An arginine near the C-terminal end of the target chain is the most distinctive residue of this site: it carries a positive charge between a tyrosine and a glutamate, and both antibody chains reach it. The target is the ribosomal processing cysteine protease Prp from Anaerococcus, and the binder is an antibody Fv. The heavy chain is HC and the light chain LC, each numbered sequentially from its own first residue. All structures and binding outcomes here are computed by a model; none is measured.

Target sequence: MIDVTLLIKKEKRLGFAIKGHANFDQHGYDIVCAAVSILSYTAVNTLDYYEIDFDFFDDENEMKVSLKNSNEKSEIILNNFEIGIKTLLTNYNEYVNLNYREV

Starting design, HC and LC: VH: EVQLVESGGGLVQPGGSLRLSCVASGLDIDESYMSWVRQAPGKGLEWVSAISGGEGSIYYSDSVKGRFTISRDSSMNTLYLQMDSLRVEDTAVYFCARHLEKIFGGEKYESNSLEYWGQGTLVTVSS VL: QSVVTQPPSVSAAPGQKVTISCSGGSFDDDDDYVSWYQQLPGTAPKLLIYDDDERASGIPDRFSGSKSGTSATLDITGLQTGDEADYYCGTYDVSTESLVFGGGTKLTVL

Modelled complex:
Amino acid sequence: MIDVTLLIKKEKRLGFAIKGHANFDQHGYDIVCAAVSILSYTAVNTLDYYEIDFDFFDDENEMKVSLKNSNEKSEIILNNFEIGIKTLLTNYNEYVNLNYREV
Amino acid sequence: EVQLVESGGGLVQPGGSLRLSCVASGLDIDESYMSWVRQAPGKGLEWVSAISGGEGSIYYSDSVKGRFTISRDSSMNTLYLQMDSLRVEDTAVYFCARHLEKIFGGEKYESNSLEYWGQGTLVTVSS
Amino acid sequence: QSVVTQPPSVSAAPGQKVTISCSGGSFDDDDDYVSWYQQLPGTAPKLLIYDDDERASGIPDRFSGSKSGTSATLDITGLQTGDEADYYCGTYDVSTESLVFGGGTKLTVL
């Protein structure tokens, strides 16, 4: 199970966290893990492309992206990531979850 | 009506173990963001641990990491705190609490405010 | 940003107003929410205020919260003897992923 958490503060998106990256040996997980990875790294690379400040953490257990401040571009980028995960959930809800947490 | 009832407190020696229970009614423990908060006699509140609704992401204060384990059982609608390697400084009343629910973009989530509290259970760590 | 400071005690006569302050932590950014809790003697805490200034369900409007710059405040007007309690502010520390409470303020109604 891949656990995706969208980080929220004062009704704005300030990042996301992904847990479960370390266990890709299961059939079906490989496809879902690849989809989550491309969505998450596309979001990171797009934030970087638009010169948005963020903290990035990635180890064997967790990937986390955190912004200090939100702006119009970061909201669009993170909303697009959220929509991507929701799209994935339509057919793969046994392998990935999406949750929201206040930070 | 939400109700939280803690139990499992008692007297234990240093290095010992206890398991606290928090039986919930009026909420689904699997869908609730829950915390343990403790209060040493005559002292203030100290947050101990939390488990999020759904996946159950788990968080611990630095003071209890590696010694305490938070968990839940959906069939019993119960939150647990397994306390190992207990120390005298762990002596406190332990409360379970449910985080206040908020809405973002039509999606429900729990905030960092503690809306419902149990009555607490006393843990005394003493020789 | 782990230290949240409250005065250890405040007092006022029935019918008067009292202000309890809460400072430190991440309040400097003005982005972090503050909650307020009342703990009557021998009871569990009770949520009074969340999101800086929102009253919890069933809390009368003589309790109000606000946040400005480096501090948050809880105002209690029309003091009653039943308001005699300990009051805690609470916030979230992103760097440690933990809830942090102030040291508490003992309110005495004279």
């Amino acid at each position: 199970m891949i656990d995706v958490t969208l980080l929220i503060k004062k009704e704005k998106r300030l990042g996301f966290a992904i847990k479960g990256h370390a266990n890709f040996d299961q059939h079906g997980y490989d496809i879902v893990c690849a989809a989550v990875s491309i969505l998450s790294y596309t979001a990171v690379n797009t934030l970087d492309y638009y010169e948005i400040d963020f903290d990035f953490f990635d180890d064997e257990n967790e990937m986390k992206v955190s912004l200090k401040n939100s702006n119009e571009k970061s909201e669009i980028i993170l909303n697009n990531f959220e929509i991507g995960i929701k799209t994935l959930l339509t057919n793969y809800n046994e392998y990935v979850n999406l949750n929201y947490r206040e930070v | 009506e939400v109700q939280l009832v803690e139990s499992g407190g008692g007297l234990v020696q240093p290095g010992g173990s206890l398991r606290l229970s928090c039986v919930a009614s009026g909420l689904d423990i699997d869908e609730s963001y829950m915390s343990w908060v403790r209060q040493a006699p005559g002292k203030g509140l100290e947050w101990v641990s939390a488990i999020s609704g759904g996946e159950g992401s788990i968080y611990y204060s630095d003071s209890v990491k590696g010694r305490f384990t938070i968990s839940r059982d959906s069939s019993m609608n119960t939150l647990y705190l397994q306390m190992d390697s207990l120390r005298v400084e762990d002596t406190a009343v332990y409360f379970c609490a449910r985080h206040l629910e908020k809405i973002f973009g039509g999606e429900k989530y729990e905030s960092n405010s503690l809306e419902y509290w149990g009555q607490g259970t006393l843990v005394t760590v003493s020789s | 940003q782990s230290v949240v400071t409250q005065p250890p005690s405040v007092s006022a006569a029935p019918g008067q107003k009292v202000t309890i302050s809460c400072s430190g932590g991440s309040f400097d950014d003005d982005d972090d929410y503050v909650s307020w809790y009342q703990q009557l003697p021998g009871t569990a805490p009770k949520l009074l205020i969340y999101d800086d200034d929102e009253r919890a369900s069933g809390i009368p409007d003589r309790f109000s919260g606000s946040k400005s710059g480096t501090s948050a405040t809880l105002d209690i007007t029309g003091l009653q003897t039943g308001d005699e309690a300990d009051y805690y502010c609470g916030t979230y520390d992103v760097s440690t992923e933990s809830l942090v409470f102030g040291g508490g303020t003992k309110l005495t109604v004279l």

The arginine is Arg101. In the starting design HC Tyr33 and LC Tyr92 both hydrogen-bond to it and pack against it, and HC Tyr59 packs there too. Around it, LC Glu97 pairs with target Lys64, HC Glu107 with target Lys86, and HC Lys102 with target Glu102. The LC CDR-L1 loop lays a run of aspartates along target Lys9 and Lys10. The starting design is the first incumbent, and each design below is compared with the incumbent of its moment.

## Design 1: LC p.Glu97Ile

This CDR-L3 substitution comes out behind in the prediction, and the incumbent stays. Glu97 forms a salt bridge with target Lys64. Isoleucine has no charge to offer that lysine, which probably accounts for the loss. The model does not place the new side chain with confidence, so its own contacts cannot be read.

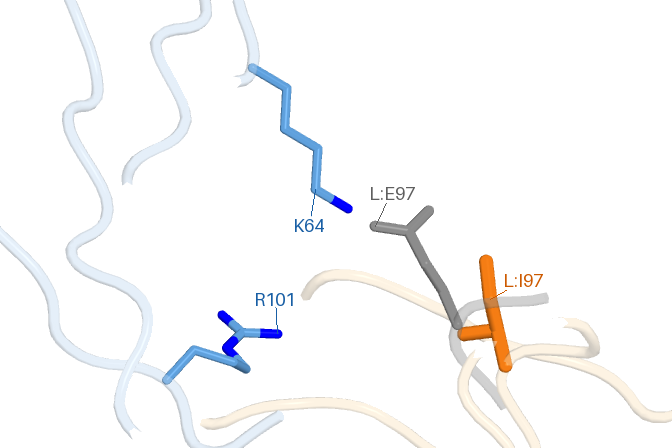
Close-up of LC p.Glu97Ile, with the old side chain in gray, the new one in orange, and target Lys64 and Arg101 in blue. Dashes in these pictures mark polar contacts in a single prediction; only those that persist from model to model count as bonds in the text.

## Design 2: LC p.Tyr92Glu

Also in CDR-L3, this substitution is far inferior by the score and is not carried forward. Tyr92 hydrogen-bonds to target Arg101 and packs on both Arg101 and Val103. Glutamate could in principle pair with the arginine, but it gives up the aromatic ring, and that may be what costs most. The modelled placement is again uncertain, so the reason stays tentative.

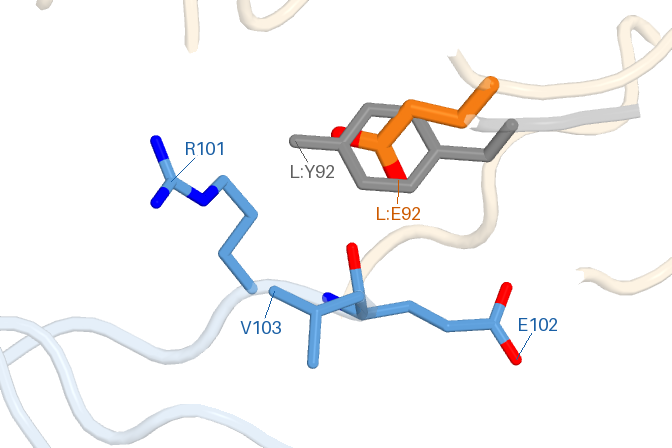
Close-up of LC p.Tyr92Glu, with target Arg101, Glu102 and Val103 drawn.

## Design 3: HC p.Ser111Thr

Predicted affinity is higher with this CDR-H3 substitution, and the design becomes the new incumbent. Ser111 has only slight contact with target Glu102, whereas Thr111 packs against it; the additional methyl group plausibly helps. The surroundings change too. HC Tyr109 now packs on target Ile8 and HC Glu110 on Arg101, with a new backbone hydrogen bond from Glu110 to Tyr100. In exchange, HC Tyr33 loses its hydrogen bond to Arg101, and HC Phe104 leaves Ile8 and Arg13.

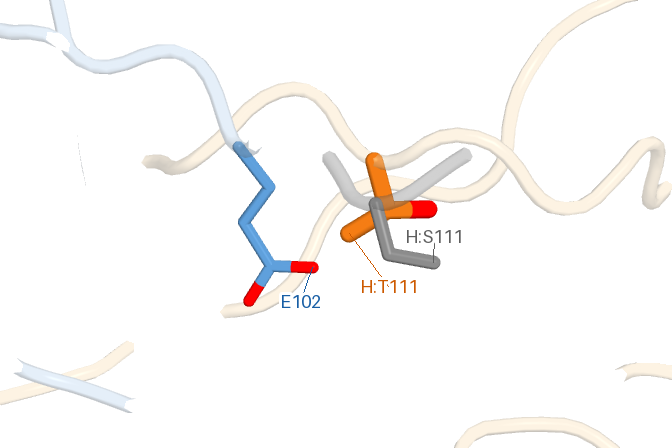
Close-up of HC p.Ser111Thr beside target Glu102.

## Design 4: LC p.Val94Ile

Here the score barely separates the design from the incumbent, which is kept. In the incumbent, Val94 of CDR-L3 makes no lasting contact with the target. Ile94 packs on target Val103, and LC Tyr33 gains packing on Glu102. One more greasy contact at this edge seems to add little to the predicted binding.

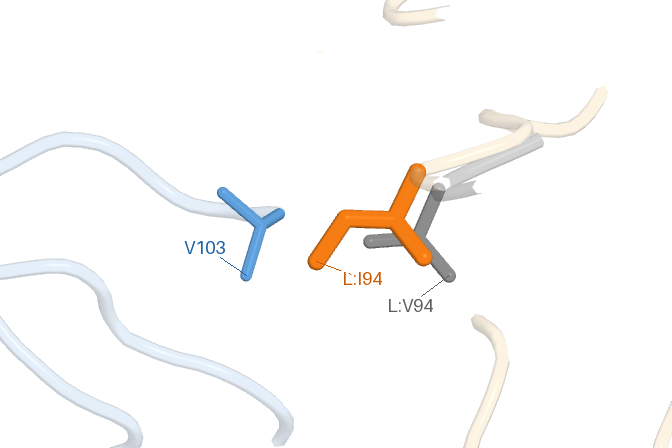
Close-up of LC p.Val94Ile beside target Val103.

## Design 5: HC p.Thr111Trp

This substitution returns to CDR-H3 position 111, and by the score it is on a par with the incumbent, which remains in place. The large ring does not keep threonine's packing on target Glu102 and finds no stable partner of its own. Elsewhere, HC Ser57 gains a hydrogen bond to target Glu62 and HC Tyr59 one to Lys64, while HC Lys102 loses its salt bridge with Glu102 and HC Glu55 its packing on Asp3. Gains and losses may roughly cancel.

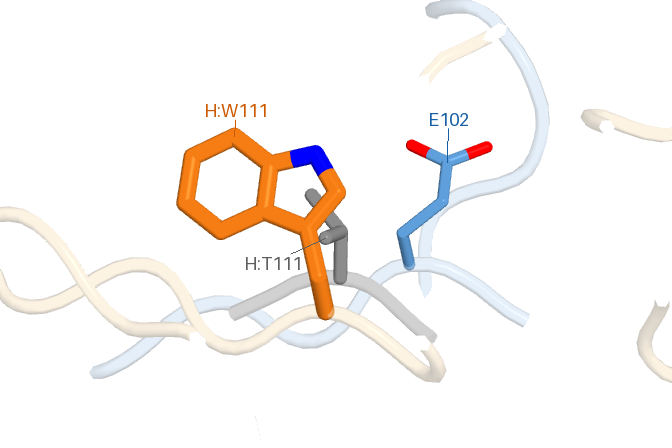
Close-up of HC p.Thr111Trp, with target Glu102 drawn.

## Design 6: HC p.Tyr109Phe / LC p.Glu97Ile

The pair, one substitution in CDR-H3 and one in CDR-L3, is predicted to weaken binding strongly, and neither is kept. Tyr109 packs on target Ile8 and Tyr100; Phe109 retains only Tyr100. At LC position 97 the salt bridge with Lys64 disappears, and isoleucine gains no stable contact in its place. That loss fits the drop seen when p.Glu97Ile was made alone, but the drop here is larger, and how much of it belongs to Phe109 cannot be separated out.

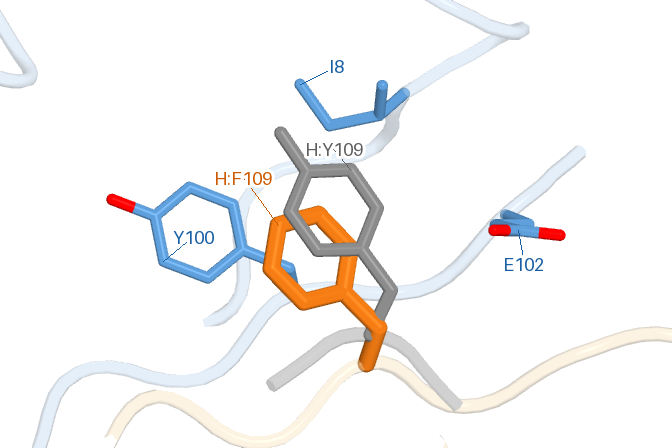
Close-up of HC p.Tyr109Phe, with target Ile8, Tyr100 and Glu102 drawn.

## Design 7: HC p.Glu110Pro

In CDR-H3, this substitution is inferior by the score, so the incumbent stands. Glu110 shares backbone hydrogen bonds with target Tyr100 and Glu102 and packs on Arg101. Pro110 keeps only the bond to Glu102. Proline has no backbone NH to donate and no acidic group to set near the arginine, so a poorer fit here is unsurprising. HC Phe104 picks up packing on Ile8, Arg13 and Tyr100, apparently without making up the difference.

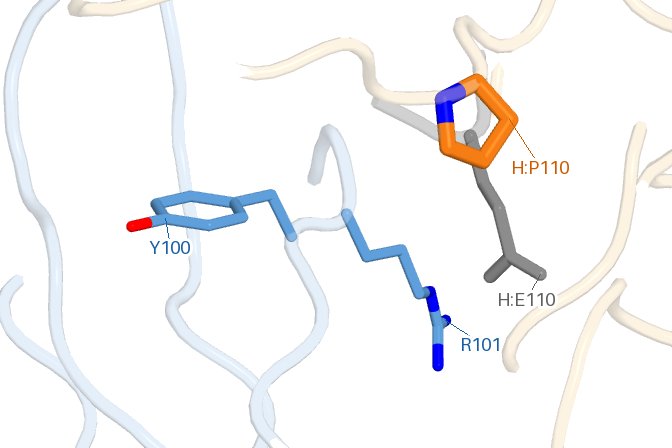
Close-up of HC p.Glu110Pro, with target Tyr100 and Arg101 drawn.

## Design 8: HC p.Lys108Met / p.Glu110Tyr

Both substitutions lie in CDR-H3, and together they fall far behind in the prediction; the incumbent is unchanged. Position 108 touches target Tyr100 only lightly, as lysine or as methionine. Position 110 changes more: Tyr110 loses the packing on Arg101 and the backbone bond to Tyr100, the same two contacts proline lost. The loss of the acid beside Arg101 is a likely contributor, though the pairing leaves the share of each substitution open.

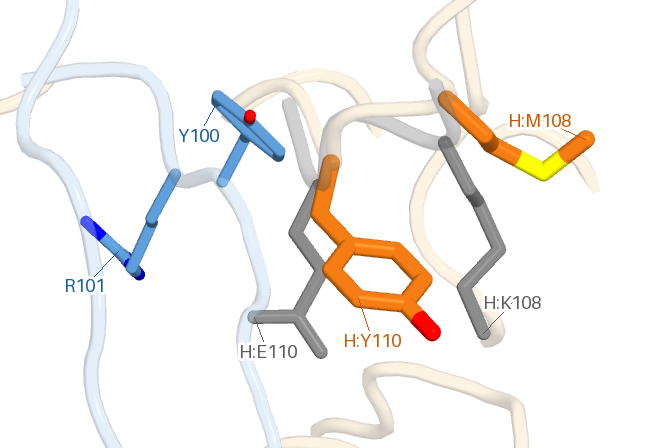
Close-up of HC p.Glu110Tyr and p.Lys108Met, with target Tyr100 and Arg101 drawn.

## Design 9: HC p.Glu107Arg / p.Thr111Ser

Predicted affinity is much lower for this CDR-H3 pair, and the incumbent holds. Glu107 forms a salt bridge with target Lys86 and packs on Tyr100. Arg107 still packs on Tyr100 and pairs with target Glu82, but it also brings its positive charge close to Arg13 and Lys86, and that repulsion probably hurts. Ser111 falls back to a slight contact with Glu102. The two effects are not isolated from each other.

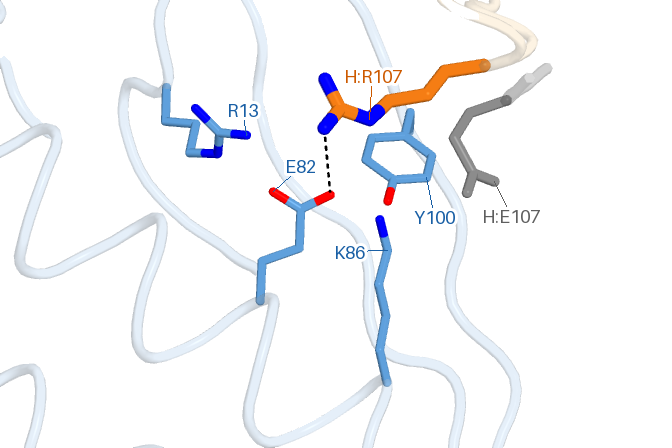
Close-up of HC p.Glu107Arg, with target Arg13, Glu82, Lys86 and Tyr100 drawn.

## Design 10: LC p.Glu97Pro

Proline at this CDR-L3 position is predicted to weaken binding, and the substitution is dropped. The salt bridge between Glu97 and target Lys64 is lost, and Pro97 settles on nothing lasting. As with isoleucine, the missing negative charge is the simplest explanation.

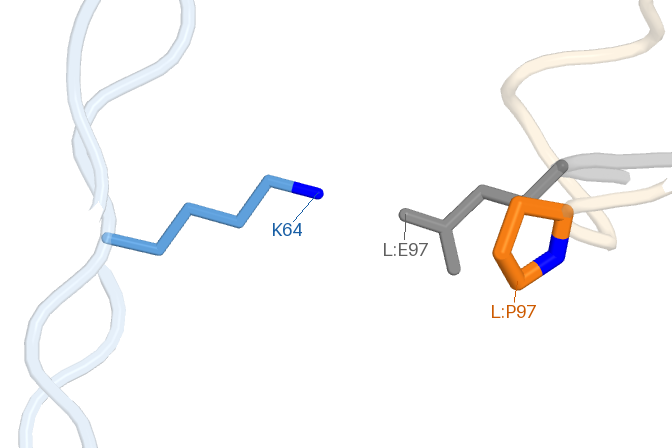
Close-up of LC p.Glu97Pro beside target Lys64.

## Design 11: HC p.Gly54Asn / p.Lys108Thr

One substitution is in CDR-H2 and the other in CDR-H3, and the design carrying both comes out ahead in the prediction. It becomes the new incumbent. Gly54 has no stable contact with the target, while Asn54 hydrogen-bonds to target Asn99, as a polar side chain can and glycine's lone hydrogen cannot. Thr108, like Lys108, only grazes Tyr100. The contacts point toward Asn54, but neither substitution is tested alone, so the credit stays shared.

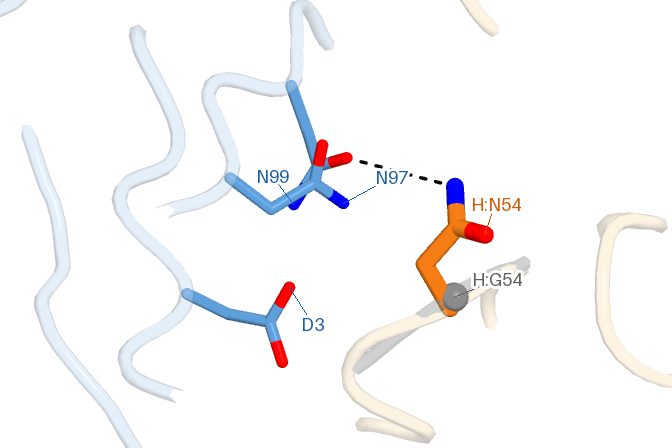
Close-up of HC p.Gly54Asn, with target Asp3, Asn97 and Asn99 drawn.

## Design 12: HC p.Glu107Tyr

This CDR-H3 substitution is superior by the score and gives a new incumbent. Glu107 holds its salt bridge with target Lys86 and packs on Tyr100. Tyr107 gives up the charge pair but packs on Lys86, Leu98 and Tyr100 together, and the broad aromatic surface probably suits this mixed patch better. In CDR-H2, HC Asn54 exchanges its hydrogen bond to Asn99 for packing on Asp3, and HC Glu55 moves from Asp3 to Thr5 and Ala17.

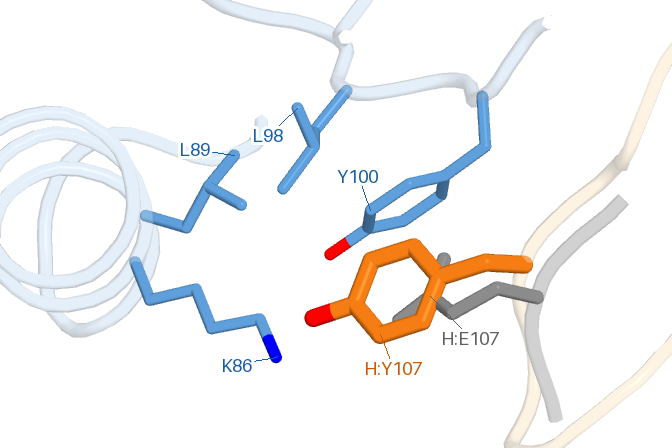
Close-up of HC p.Glu107Tyr, the old binder laid onto the new pose, with target Lys86, Leu89, Leu98 and Tyr100 drawn.

## Design 13: HC p.Gly56Met / LC p.Asp32Asn

With one substitution in CDR-H2 and one in CDR-L1, this design is far inferior by the score, and the incumbent stays. Gly56 scarcely meets target Glu62; Met56 packs on Met1, Asp3 and Lys19. The binder also settles differently on the target, and HC Ser52 loses its contacts with Arg101. Asn32 keeps a hydrogen bond to Lys9 but not the salt bridge Asp32 made. The bulkier residue at 56 may drive the shift, though the pair does not prove it.

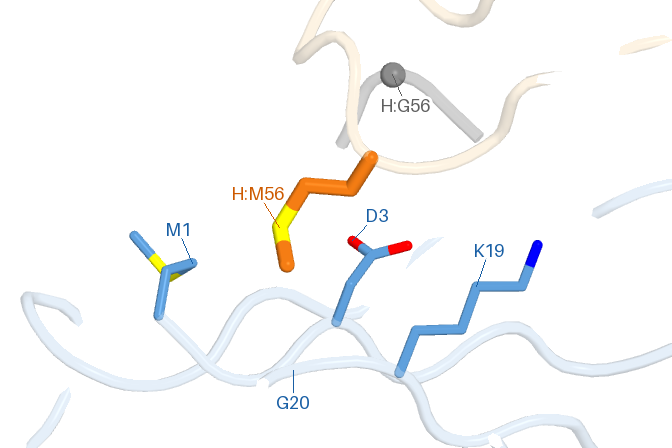
Close-up of HC p.Gly56Met, the old binder laid onto the new pose, with target Met1, Asp3, Lys19 and Gly20 drawn.

## Design 14: HC p.Ser52Gln / LC p.Ser95Glu

Substituting in CDR-H2 and CDR-L3 together sharply lowers predicted affinity, and the incumbent is retained. Ser52 hydrogen-bonds to target Arg101 and packs on it; Gln52 only packs. HC Glu55 also loses its salt bridge with Arg101, and HC Tyr59 its packing on Lys64. Glutamine's greater size may disturb this crowded spot. LC position 95 has only a glancing contact with Lys68 before and after, so its part in the result is unclear.

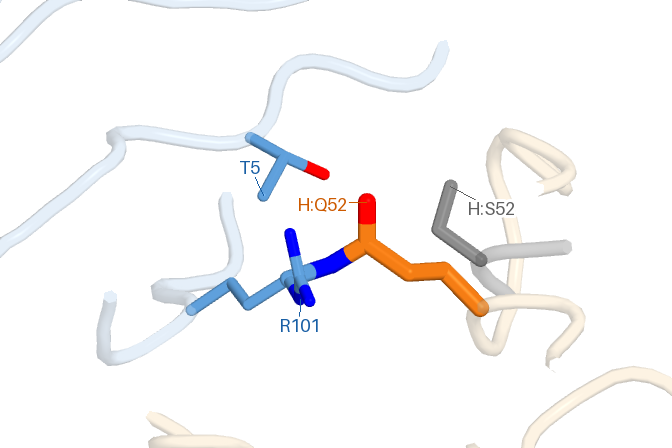
Close-up of HC p.Ser52Gln, with target Thr5 and Arg101 drawn.

## Design 15: HC p.Tyr33Phe / p.Gly56Arg

This pair, in CDR-H1 and CDR-H2, lands far behind in the prediction, and the incumbent is not replaced. Phe33 packs on target Arg101 just as Tyr33 does. Arg56 gains hydrogen bonds to Met1 and Lys19 and packs on Met1 and Asp3, yet the binder shifts on the target and HC Ser52 again loses Arg101. Added bulk at position 56 is the likelier cause, as with methionine, but neither case isolates it.

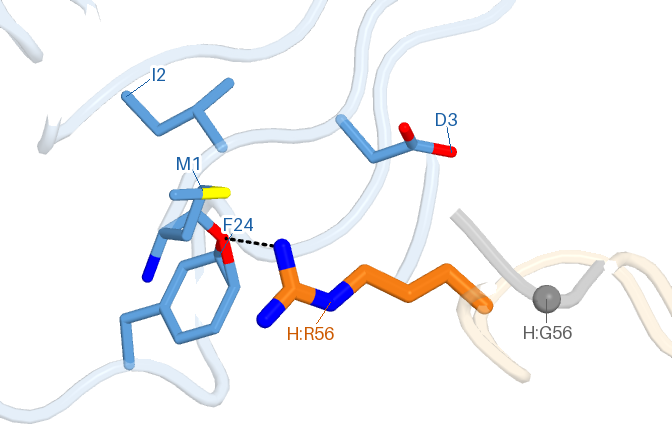
Close-up of HC p.Gly56Arg, the old binder laid onto the new pose, with target Met1, Ile2, Asp3 and Phe24 drawn.

## The best design

Best overall is Design 12, which carries HC p.Gly54Asn / p.Glu107Tyr / p.Lys108Thr / p.Ser111Thr and is predicted to bind far more strongly than the starting design.

Best design, HC and LC: VH: EVQLVESGGGLVQPGGSLRLSCVASGLDIDESYMSWVRQAPGKGLEWVSAISGNEGSIYYSDSVKGRFTISRDSSMNTLYLQMDSLRVEDTAVYFCARHLEKIFGGYTYETNSLEYWGQGTLVTVSS VL: QSVVTQPPSVSAAPGQKVTISCSGGSFDDDDDYVSWYQQLPGTAPKLLIYDDDERASGIPDRFSGSKSGTSATLDITGLQTGDEADYYCGTYDVSTESLVFGGGTKLTVL

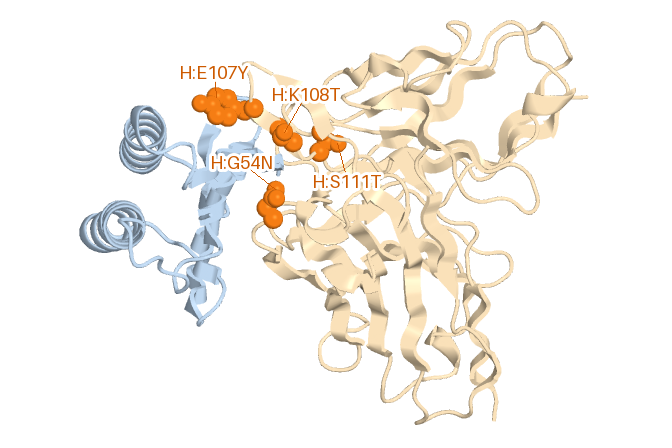
The whole complex of the best design, target in pale blue and binder in pale orange, with the side chains that differ from the start as orange spheres.

## What this target wants from a binder

The predictions favor a binder that surrounds target Arg101 with acids, small polar groups and aromatic rings. In the best design HC Glu55 and Glu110 form salt bridges with it, HC Ser52 and Tyr59 hydrogen-bond to it, and HC Tyr33 packs on it. Replacing Glu110 with proline is costly by itself, and the tyrosine version fails in company. Ser52 looks best left small, though its only test is paired. LC Tyr92, which packs on Val103 in the best design, should stay aromatic rather than become an acid.

The lysines call for negative charge. LC Glu97 opposite Lys64 is the best supported case, since both isoleucine and proline lower the score alone. The CDR-L1 aspartates facing Lys9 and Lys10 follow the same logic, but only Asp32 is tested, and only in a pair. Near Lys86 a salt bridge is not essential: at HC position 107 tyrosine outscores glutamate, while arginine, tested with a second substitution, does badly.

At HC position 111, threonine is favored over serine, and tryptophan brings no further gain. Asparagine at HC position 54 and threonine at 108 are supported only as a pair. The predictions advise against bulk at HC position 56, where methionine and arginine both accompany a shifted pose, and against exchanging charged or polar contacts for greasy ones without a surface to receive them.